# Tuning a helical minibinder against the basic face of YhbY

How do you grip a surface covered in arginine and lysine? Their charged ends are well solvated, so a salt bridge has to repay the cost of displacing water, and nonpolar footholds are scattered among them. That is the problem at this site on YhbY, a bacterial RNA-binding protein involved in ribosome assembly.

Target sequence: MGLRGKQTRYLRGLGNRLKPVVTVGKSGVTESTVASVQAALEDHELIKVRLLDSVEGDRKAIGPELAERAGAELVQVLGRTVLLFRPWPESPERGPSIVLPD

Starting binder, 81 residues: SLEPEIEGFIEHVLQEYADAGREEIKEVIRDQLEDYSPEERLEYLEEFREVIKEKFPKNYDFLSDVADMMEEVVKEMNAEQ

The predicted pose of the binder on its target:
């Protein structure tokens, strides 16, 4: 599954205004980091993650790994930050917070 | 119009890169424009200059420098095509 180019550009406009809510530190993508991302995605369909300069390993691989392990779409890797999108499951109790363009 | 995407990028740069050096800012500009065609990058730059003037006057000096960096990046990226 993937986002269309129009949808990705829309999400970037929304997401780049956000403040980071999760930080990936020296140890990279850990079980604790993934849990934090998953918790943040329960609260917000679109989140920004910050990567510290001290992060070990391949910085460019962090976004794709987080997206895969959290079950989220990778919207953008932008310098020291990553945008992740995971739409809430359809539910009578919770409507969508983000409506993607057709 | 690219205005919503440009406003988002500007807010991101002000939030994360206000104290960053030139090369770090150019790297983030390259990341932002990587998925655009050469023509779209020129359009983005043109609109960026208008948006900073009209919507971000308090940060204009810094963002004008960012626009100049963006022009350099666009020329570099488009020459690689």
């Amino acid at each position: 599954m993937g986002l269309r180019g129009k949808q990705t550009r829309y999400l970037r406009g929304l997401g780049n205004r956000l403040k980071p809510v999760v930080t990936v530190g020296k140890s990279g993508v850990t079980e604790s980091t993934v849990a934090s991302v998953q918790a943040a995605l329960e609260d917000h369909e679109l989140i920004k993650v910050r990567l510290l300069d001290s992060v070990e390993g391949d910085r460019k691989a962090i976004g794709p790994e987080l997206a895969e392990r959290a079950g989220a779409e990778l919207v953008q890797v932008l310098g020291r930050t990553v945008l992740l999108f995971r739409p809430w499951p359809e539910s009578p109790e919770r409507g969508p917070s983000i409506v993607l363009p057709d | 119009s690219l205005e919503p995407e440009i406003e988002g990028f500007i807010e991101h740069v002000l939030q994360e890169y206000a104290d960053a050096g030139r090369e770090e800012i150019k790297e983030v500009i390259r990341d932002q424009l990587e998925d655009y065609s050469p023509e779209e990058r020129l359009e983005y730059l043109e609109e960026f200059r208008e948006v900073i003037k009209e919507k971000f006057p308090k940060n204009y000096d810094f963002l004008s420098d960012v626009a100049d960096m963006m022009e350099e990046v666009v020329k570099e990226m488009n020459a690689e095509q």

Every structure and outcome here is computed, with predicted complexes judged at their interface, and nothing is measured. Each variant is compared with the parent, meaning the best design up to that point.

## The acidic rim and the Leu78 patch

Introduced into the parent, D35N + E40D produces a predicted loss in binding. In the parent, the binder's loop residue Asp35 pairs with the target's Arg12, and Glu40 in helix 3 pairs with the target's Arg9. Asparagine removes one charge and aspartate shortens the reach of the other. The variant cannot be placed reliably on the target, and either swap could be responsible.

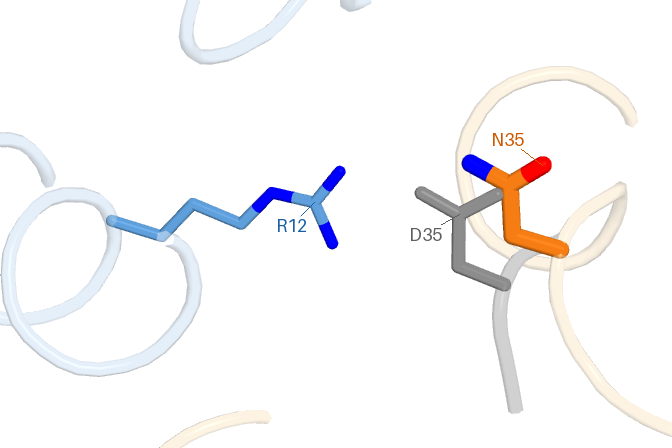
D35N beside the target's Arg12, with the old side chain in gray, the new one in orange and target residues in blue. The close-ups each come from a single predicted structure, whose polar contacts are dashed; the discussion ignores those that don't recur across predictions.

The binder bearing F9R + D31N is predicted to engage the target far less tightly than the parent does. The binder's Phe9 (helix 1) and Asp31 (helix 2) both rest against the target's Leu78, and Asp31 also hydrogen bonds to the backbone of its Gly79. No dependable complex emerges. Putting a cation against leucine while removing an acid from a basic interface plausibly hurts on both fronts.

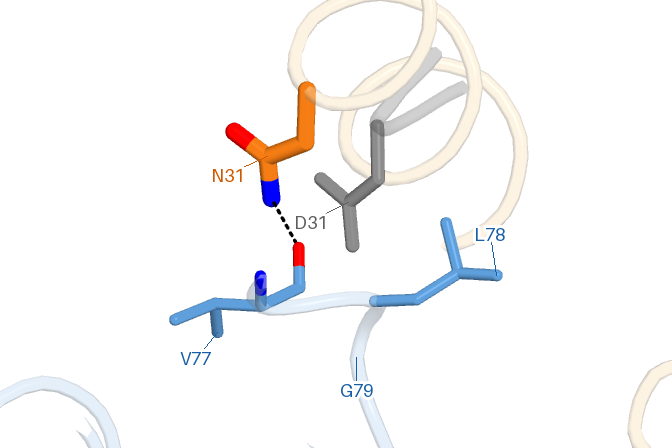
D31N with the target's Val77, Leu78 and Gly79.

## Helix 1 and the loop opposite Arg12

It would seem that E5Q + E7A leaves predicted affinity lower. In helix 1, the binder's Glu5 lies along the target's Arg9, while Glu7 forms a salt bridge with the target's Arg17. Both charges disappear together, and the modelled placement becomes too uncertain to show which change matters.

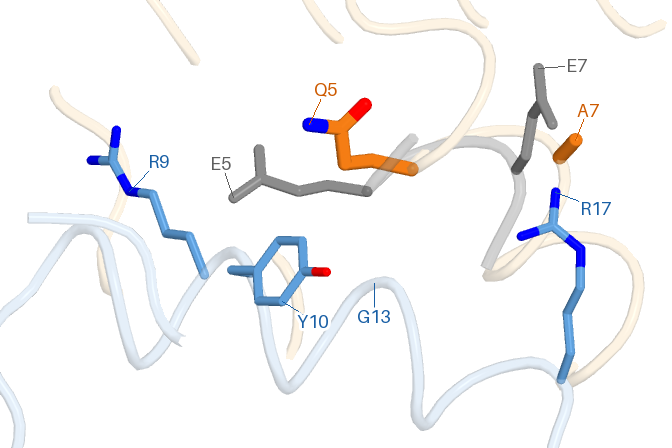
E5Q + E7A with the target's Arg9, Tyr10, Gly13 and Arg17.

E7A + E11L produces essentially no net change in computed binding. The binder's Glu7 and Glu11 both form salt bridges with the target's Arg17. Afterwards Ala7 only grazes that arginine, while Leu11 keeps side-chain contact with it. Arginine has a greasy stem, so nonpolar contact may compensate for the missing charges, or these ion pairs may simply be worth little. The parent stays.

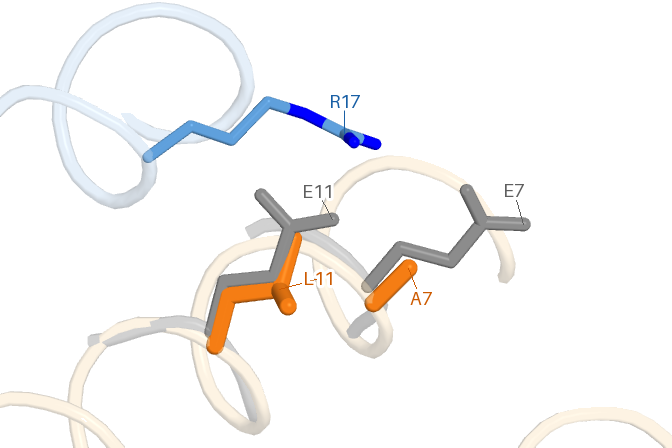
E7A + E11L around the target's Arg17.

With Q15D, the binder is expected to hold the target about as tightly as the parent does. The binder's Gln15, in helix 1, hydrogen bonds to the backbone of the target's Leu18 and leans against its Lys19. Asp15 replaces these contacts with a salt bridge to Lys19. It looks like an even trade, and the swap is not kept.

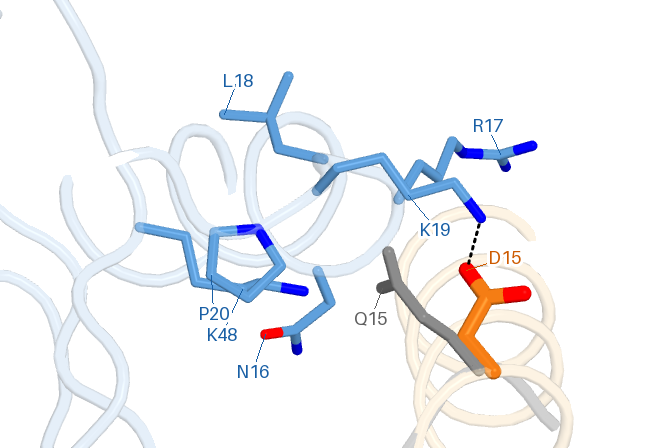
Q15D with the target's Asn16, Arg17, Leu18, Lys19, Pro20 and Lys48.

D35R appears to leave modelled affinity much lower. The binder's Asp35 pairs with the target's Arg12, so this swap sets one positive charge opposite another, and no trustworthy binding mode remains. Because the swap comes alone, the loss belongs to position 35, with repulsion and the broken ion pair as the likely causes.

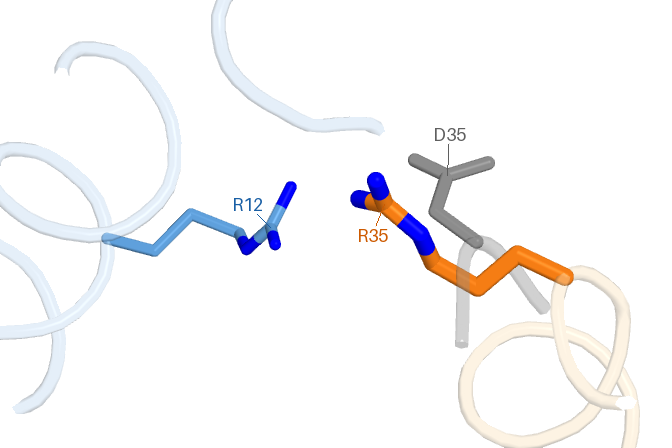
D35R facing the target's Arg12.

Introduced into the parent, E5I + Q15L brings a predicted drop in binding. The binder's Glu5 contacts the target's Arg9, and its Gln15 reaches the target's loop at Leu18 and Lys19. A leucine side chain cannot make glutamine's hydrogen bond to the backbone, which is one possible cost. With the complex poorly defined, though, the two swaps cannot be separated.

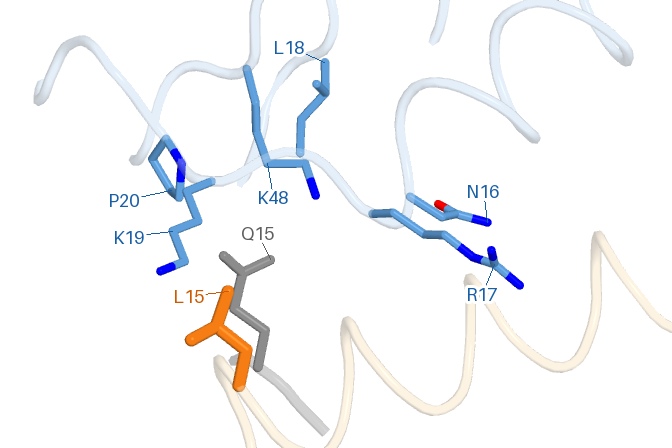
Q15L with the target's Asn16, Arg17, Leu18, Lys19, Pro20 and Lys48.

The binder carrying E5M + E11Q is modelled as engaging the target less tightly. Methionine replaces the glutamate beside the target's Arg9, and glutamine removes the salt bridge from the binder's position 11 to the target's Arg17. No settled arrangement is found. That bridge was expendable in E7A + E11L, so its removal is not a sufficient explanation.

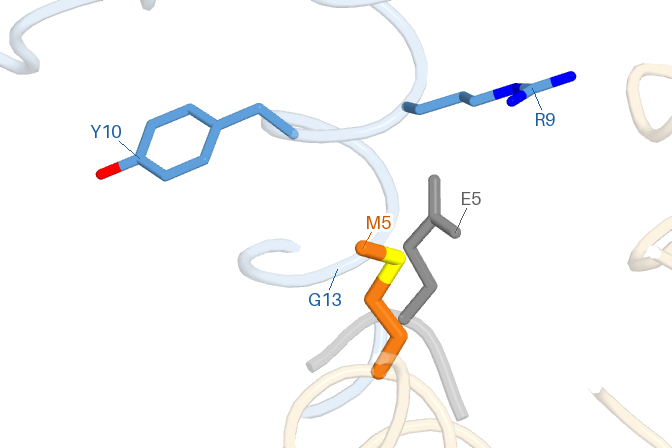
E5M with the target's Arg9, Tyr10 and Gly13.

It would seem that P4G + E5N also lowers predicted affinity. The binder's Pro4, at the start of helix 1, only brushes the target's Gly13 and Arg17, while Glu5 sits against the target's Arg9. Glycine and asparagine are both poor helix formers and might loosen this end. That is only an inference, since the variant has no reliable docked structure.

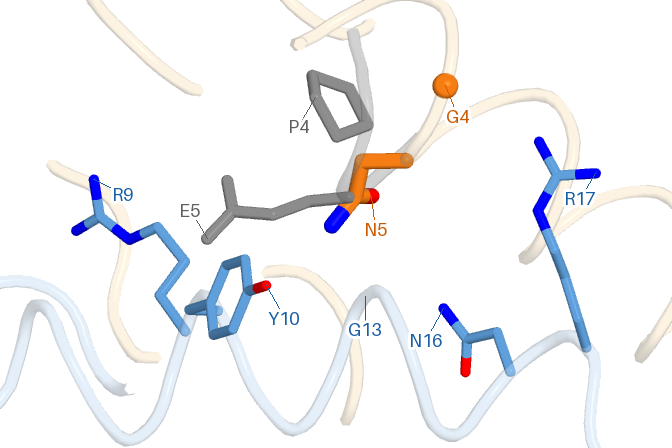
P4G + E5N with the target's Arg9, Tyr10, Gly13, Asn16 and Arg17.

## Helix 2 and the target's strands and loops

Q15L + D31N produces a large loss in computed binding. In the parent, the binder's Gln15 and Asp31 hydrogen bond to the target's backbone at Leu18 and Gly79, respectively, and the variant's position on the target is unresolved. Both variants containing D31N fare very badly, which suggests that the carboxylate matters. However, Q15L has also appeared in another loss, and neither swap is tested alone.

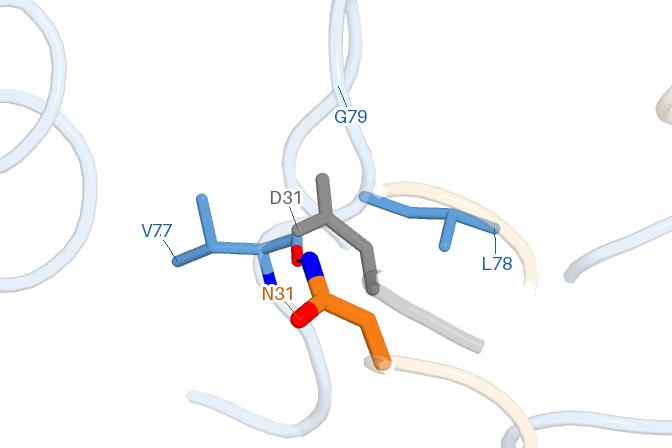
D31N next to the target's Val77, Leu78 and Gly79.

The binder bearing E24K is predicted to engage the target more tightly than the parent does. In helix 2, the binder's Glu24 pairs with the target's Arg80, whereas Lys24 pairs with the target's Asp53. Further along that helix, the binder's Glu27 gains contact with the target's Arg59, Asp31 forms a salt bridge to the same arginine, and Glu34 forms one to the target's Lys60.

In exchange, the binder's Glu16 loses its contact with the target's Thr81, and its Tyr17 no longer lies against the target's Arg80. The likely reading is that the new partner lets helix 2 settle with its acids better matched. Local charge can evidently matter more than the target's overall charge. This variant becomes the parent.

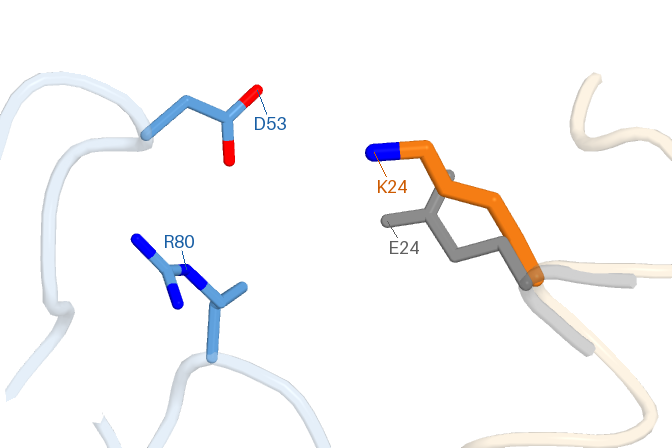
E24K with the target's Asp53 and Arg80.

E5R + V28I appears to leave predicted affinity far lower. In this parent, the binder's Glu5 both touches the target's Arg9 and forms a salt bridge with it, and Val28 in helix 2 rests on the target's Leu78. Arginine could repel Arg9, and isoleucine could crowd the leucine. The model offers no firm placement to decide between them.

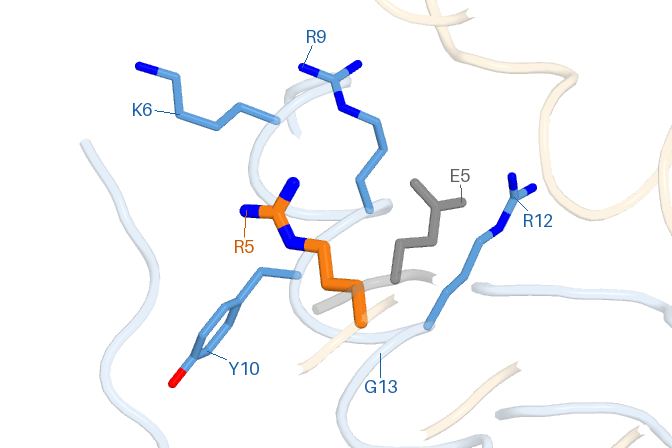
E5R with the target's Lys6, Arg9, Tyr10, Arg12 and Gly13.

## The tip of helix 1 and its neighbours

Introduced into the parent, P4F + K75E produces a large predicted gain in binding. Where proline made only glancing contact, the binder's Phe4 lies against the target's Tyr10, Gly13, Leu14 and Arg17, and its backbone hydrogen bonds to Arg17. The binder's Glu7 also regains its salt bridge to that arginine.

Glycine has no side chain, so the target's Gly13 probably leaves a hollow in the helix surface that suits a flat ring. The binder's position 75, in helix 4, makes no consistent target contact before or after. The contacts therefore point to Phe4, although a longer-range charge effect from K75E cannot be excluded. Both swaps are carried forward.

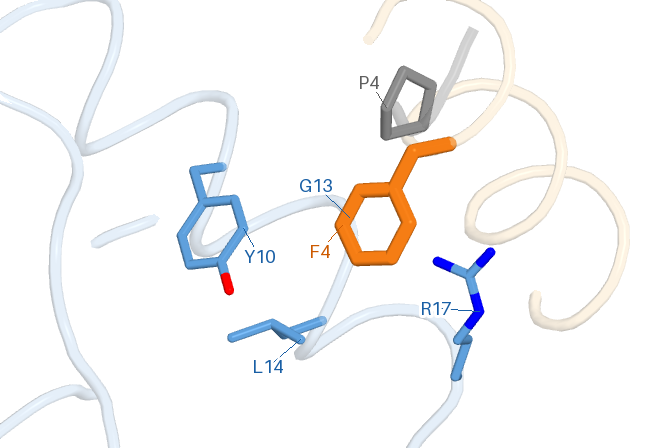
P4F with the target's Tyr10, Gly13, Leu14 and Arg17.

With F4M, the binder is expected to engage the target less tightly than the parent does. Met4 still reaches the target's Tyr10, but it gives up the contacts with Gly13, Leu14 and Arg17, including the backbone hydrogen bond. This single swap shows that Phe4 contributes in the model, and it suggests that a flexible hydrophobic chain covers this patch less well than a ring.

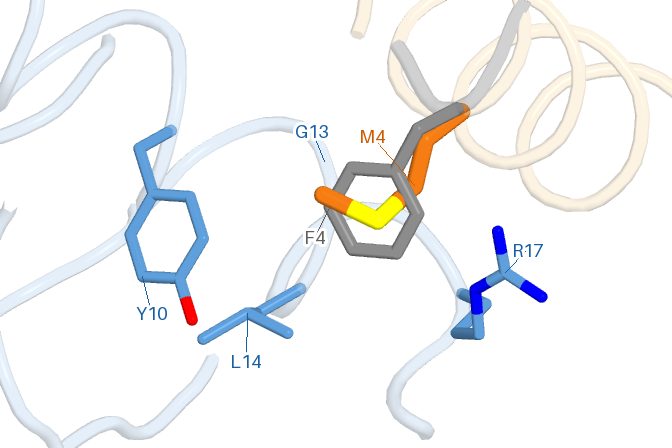
F4M with the target's Tyr10, Gly13, Leu14 and Arg17.

It would seem that E5I + D19N leaves computed affinity higher. The binder's Ile5 lies against the target's Arg9, much as Glu5 does, while loop position 19 has no lasting target contact with either side chain. The contacts do not explain the gain, though isoleucine may suit the arginine's nonpolar stem. E5I was part of a loss earlier, with another partner swap and another parent, so context seems to matter. This pair goes into the parent.

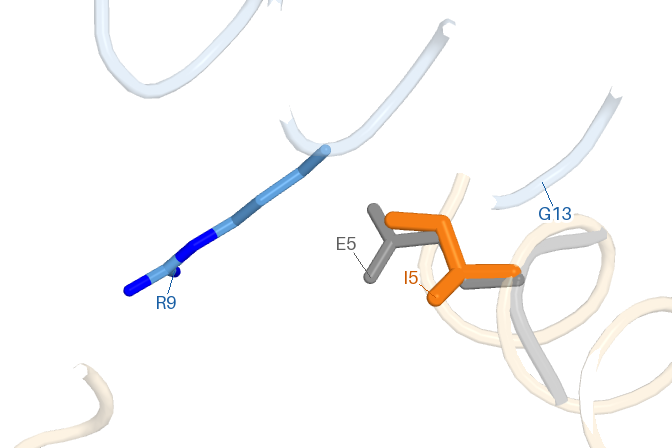
E5I with the target's Arg9 and Gly13.

F4L + E11D produces a steep predicted loss in binding. The binder gives up the ring that spans the target's helix from Tyr10 to Arg17, and shortens the Glu11 side chain that leans on Arg17. No convincing complex is left. This agrees with the preference for phenylalanine seen with F4M, but Asp11, a weaker helix former than glutamate, may share the blame.

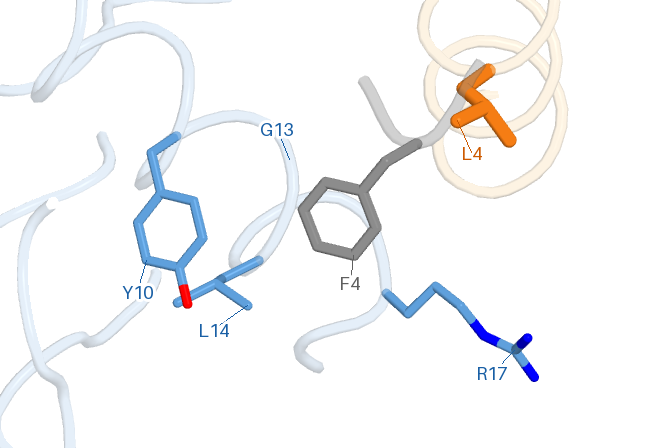
F4L with the target's Tyr10, Gly13, Leu14 and Arg17.

## Around Leu78 and Gln76

The binder bearing F9M + E11A is predicted to hold the target less tightly. The binder's Phe9 rests on the target's Leu78, whereas Met9 leaves it and only skims the target's Asn16. Ala11 still touches the target's Arg17. The binder's His12 gains side-chain contact with the target's Lys48, and its Tyr17 gains a hydrogen bond to the backbone of the target's Arg80, but these evidently do not compensate. Lost cover on Leu78 is the likelier cause, though it is not isolated.

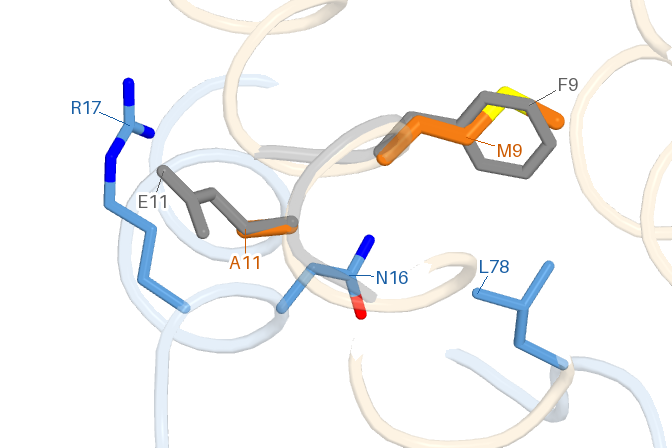
F9M + E11A with the target's Asn16, Arg17 and Leu78.

E7W + Q32N appears to leave modelled affinity lower. The binder's Trp7 hardly meets the target's Arg17, where Glu7 had a salt bridge, and Phe4 also loses its side-chain contact with that arginine. In helix 2, the binder's Gln32 hydrogen bonds to the target's Gln76, but the shorter Asn32 only grazes the target's Arg12, Gln76 and Leu78. Since Ala7 was tolerated alongside Leu11, tryptophan's bulk or asparagine's short reach may matter more than the lost charge.

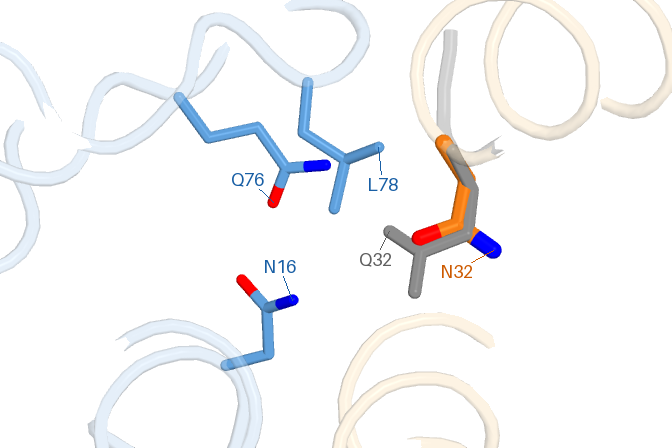
Q32N with the target's Asn16, Gln76 and Leu78.

## What this target wants from a binder

The best design overall carries P4F + E5I + D19N + E24K + K75E. It has a confidently modelled interface and is predicted to bind far better than the starting design.

Final sequence: SLEFIIEGFIEHVLQEYANAGREKIKEVIRDQLEDYSPEERLEYLEEFREVIKEKFPKNYDFLSDVADMMEEVVEEMNAEQ

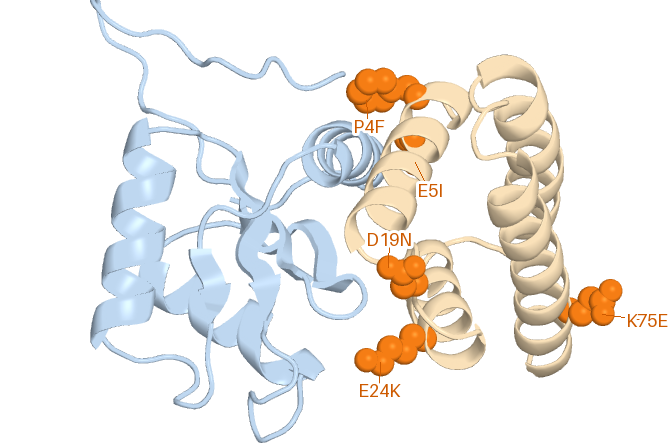
The whole final complex, with the target in pale blue, the binder in pale orange and the side chains that differ from the start as orange spheres.

The predictions favor an aromatic ring at binder position 4, over the target's Tyr10, Gly13, Leu14 and Arg17. They also favor keeping the target's Leu78 covered by the binder's Phe9, Val28 and untested His12, although the evidence for Phe9 and Val28 comes from paired swaps.

Charges do best when matched locally. The binder's Lys24 faces the target's Asp53, and its Glu27, Asp31 and Glu34 face the target's Arg59 and Lys60. The binder's Asp35 pairs with the target's Arg12, and Glu40 with the target's Arg9. The preferred design also keeps Gln32, which is long enough to hydrogen bond to the target's Gln76.

Not every basic residue needs an acid opposite it. The binder can carry isoleucine at position 5 in the final context, and the starting design accepts Ala7 with Leu11, or aspartate at position 15, with little predicted change.

The clearest things to avoid are arginine at binder position 35 and methionine in place of Phe4. On less direct evidence, the predictions also discourage leucine at position 4, arginine at 5 or 9, neutralizing Asp31 and shortening Gln32.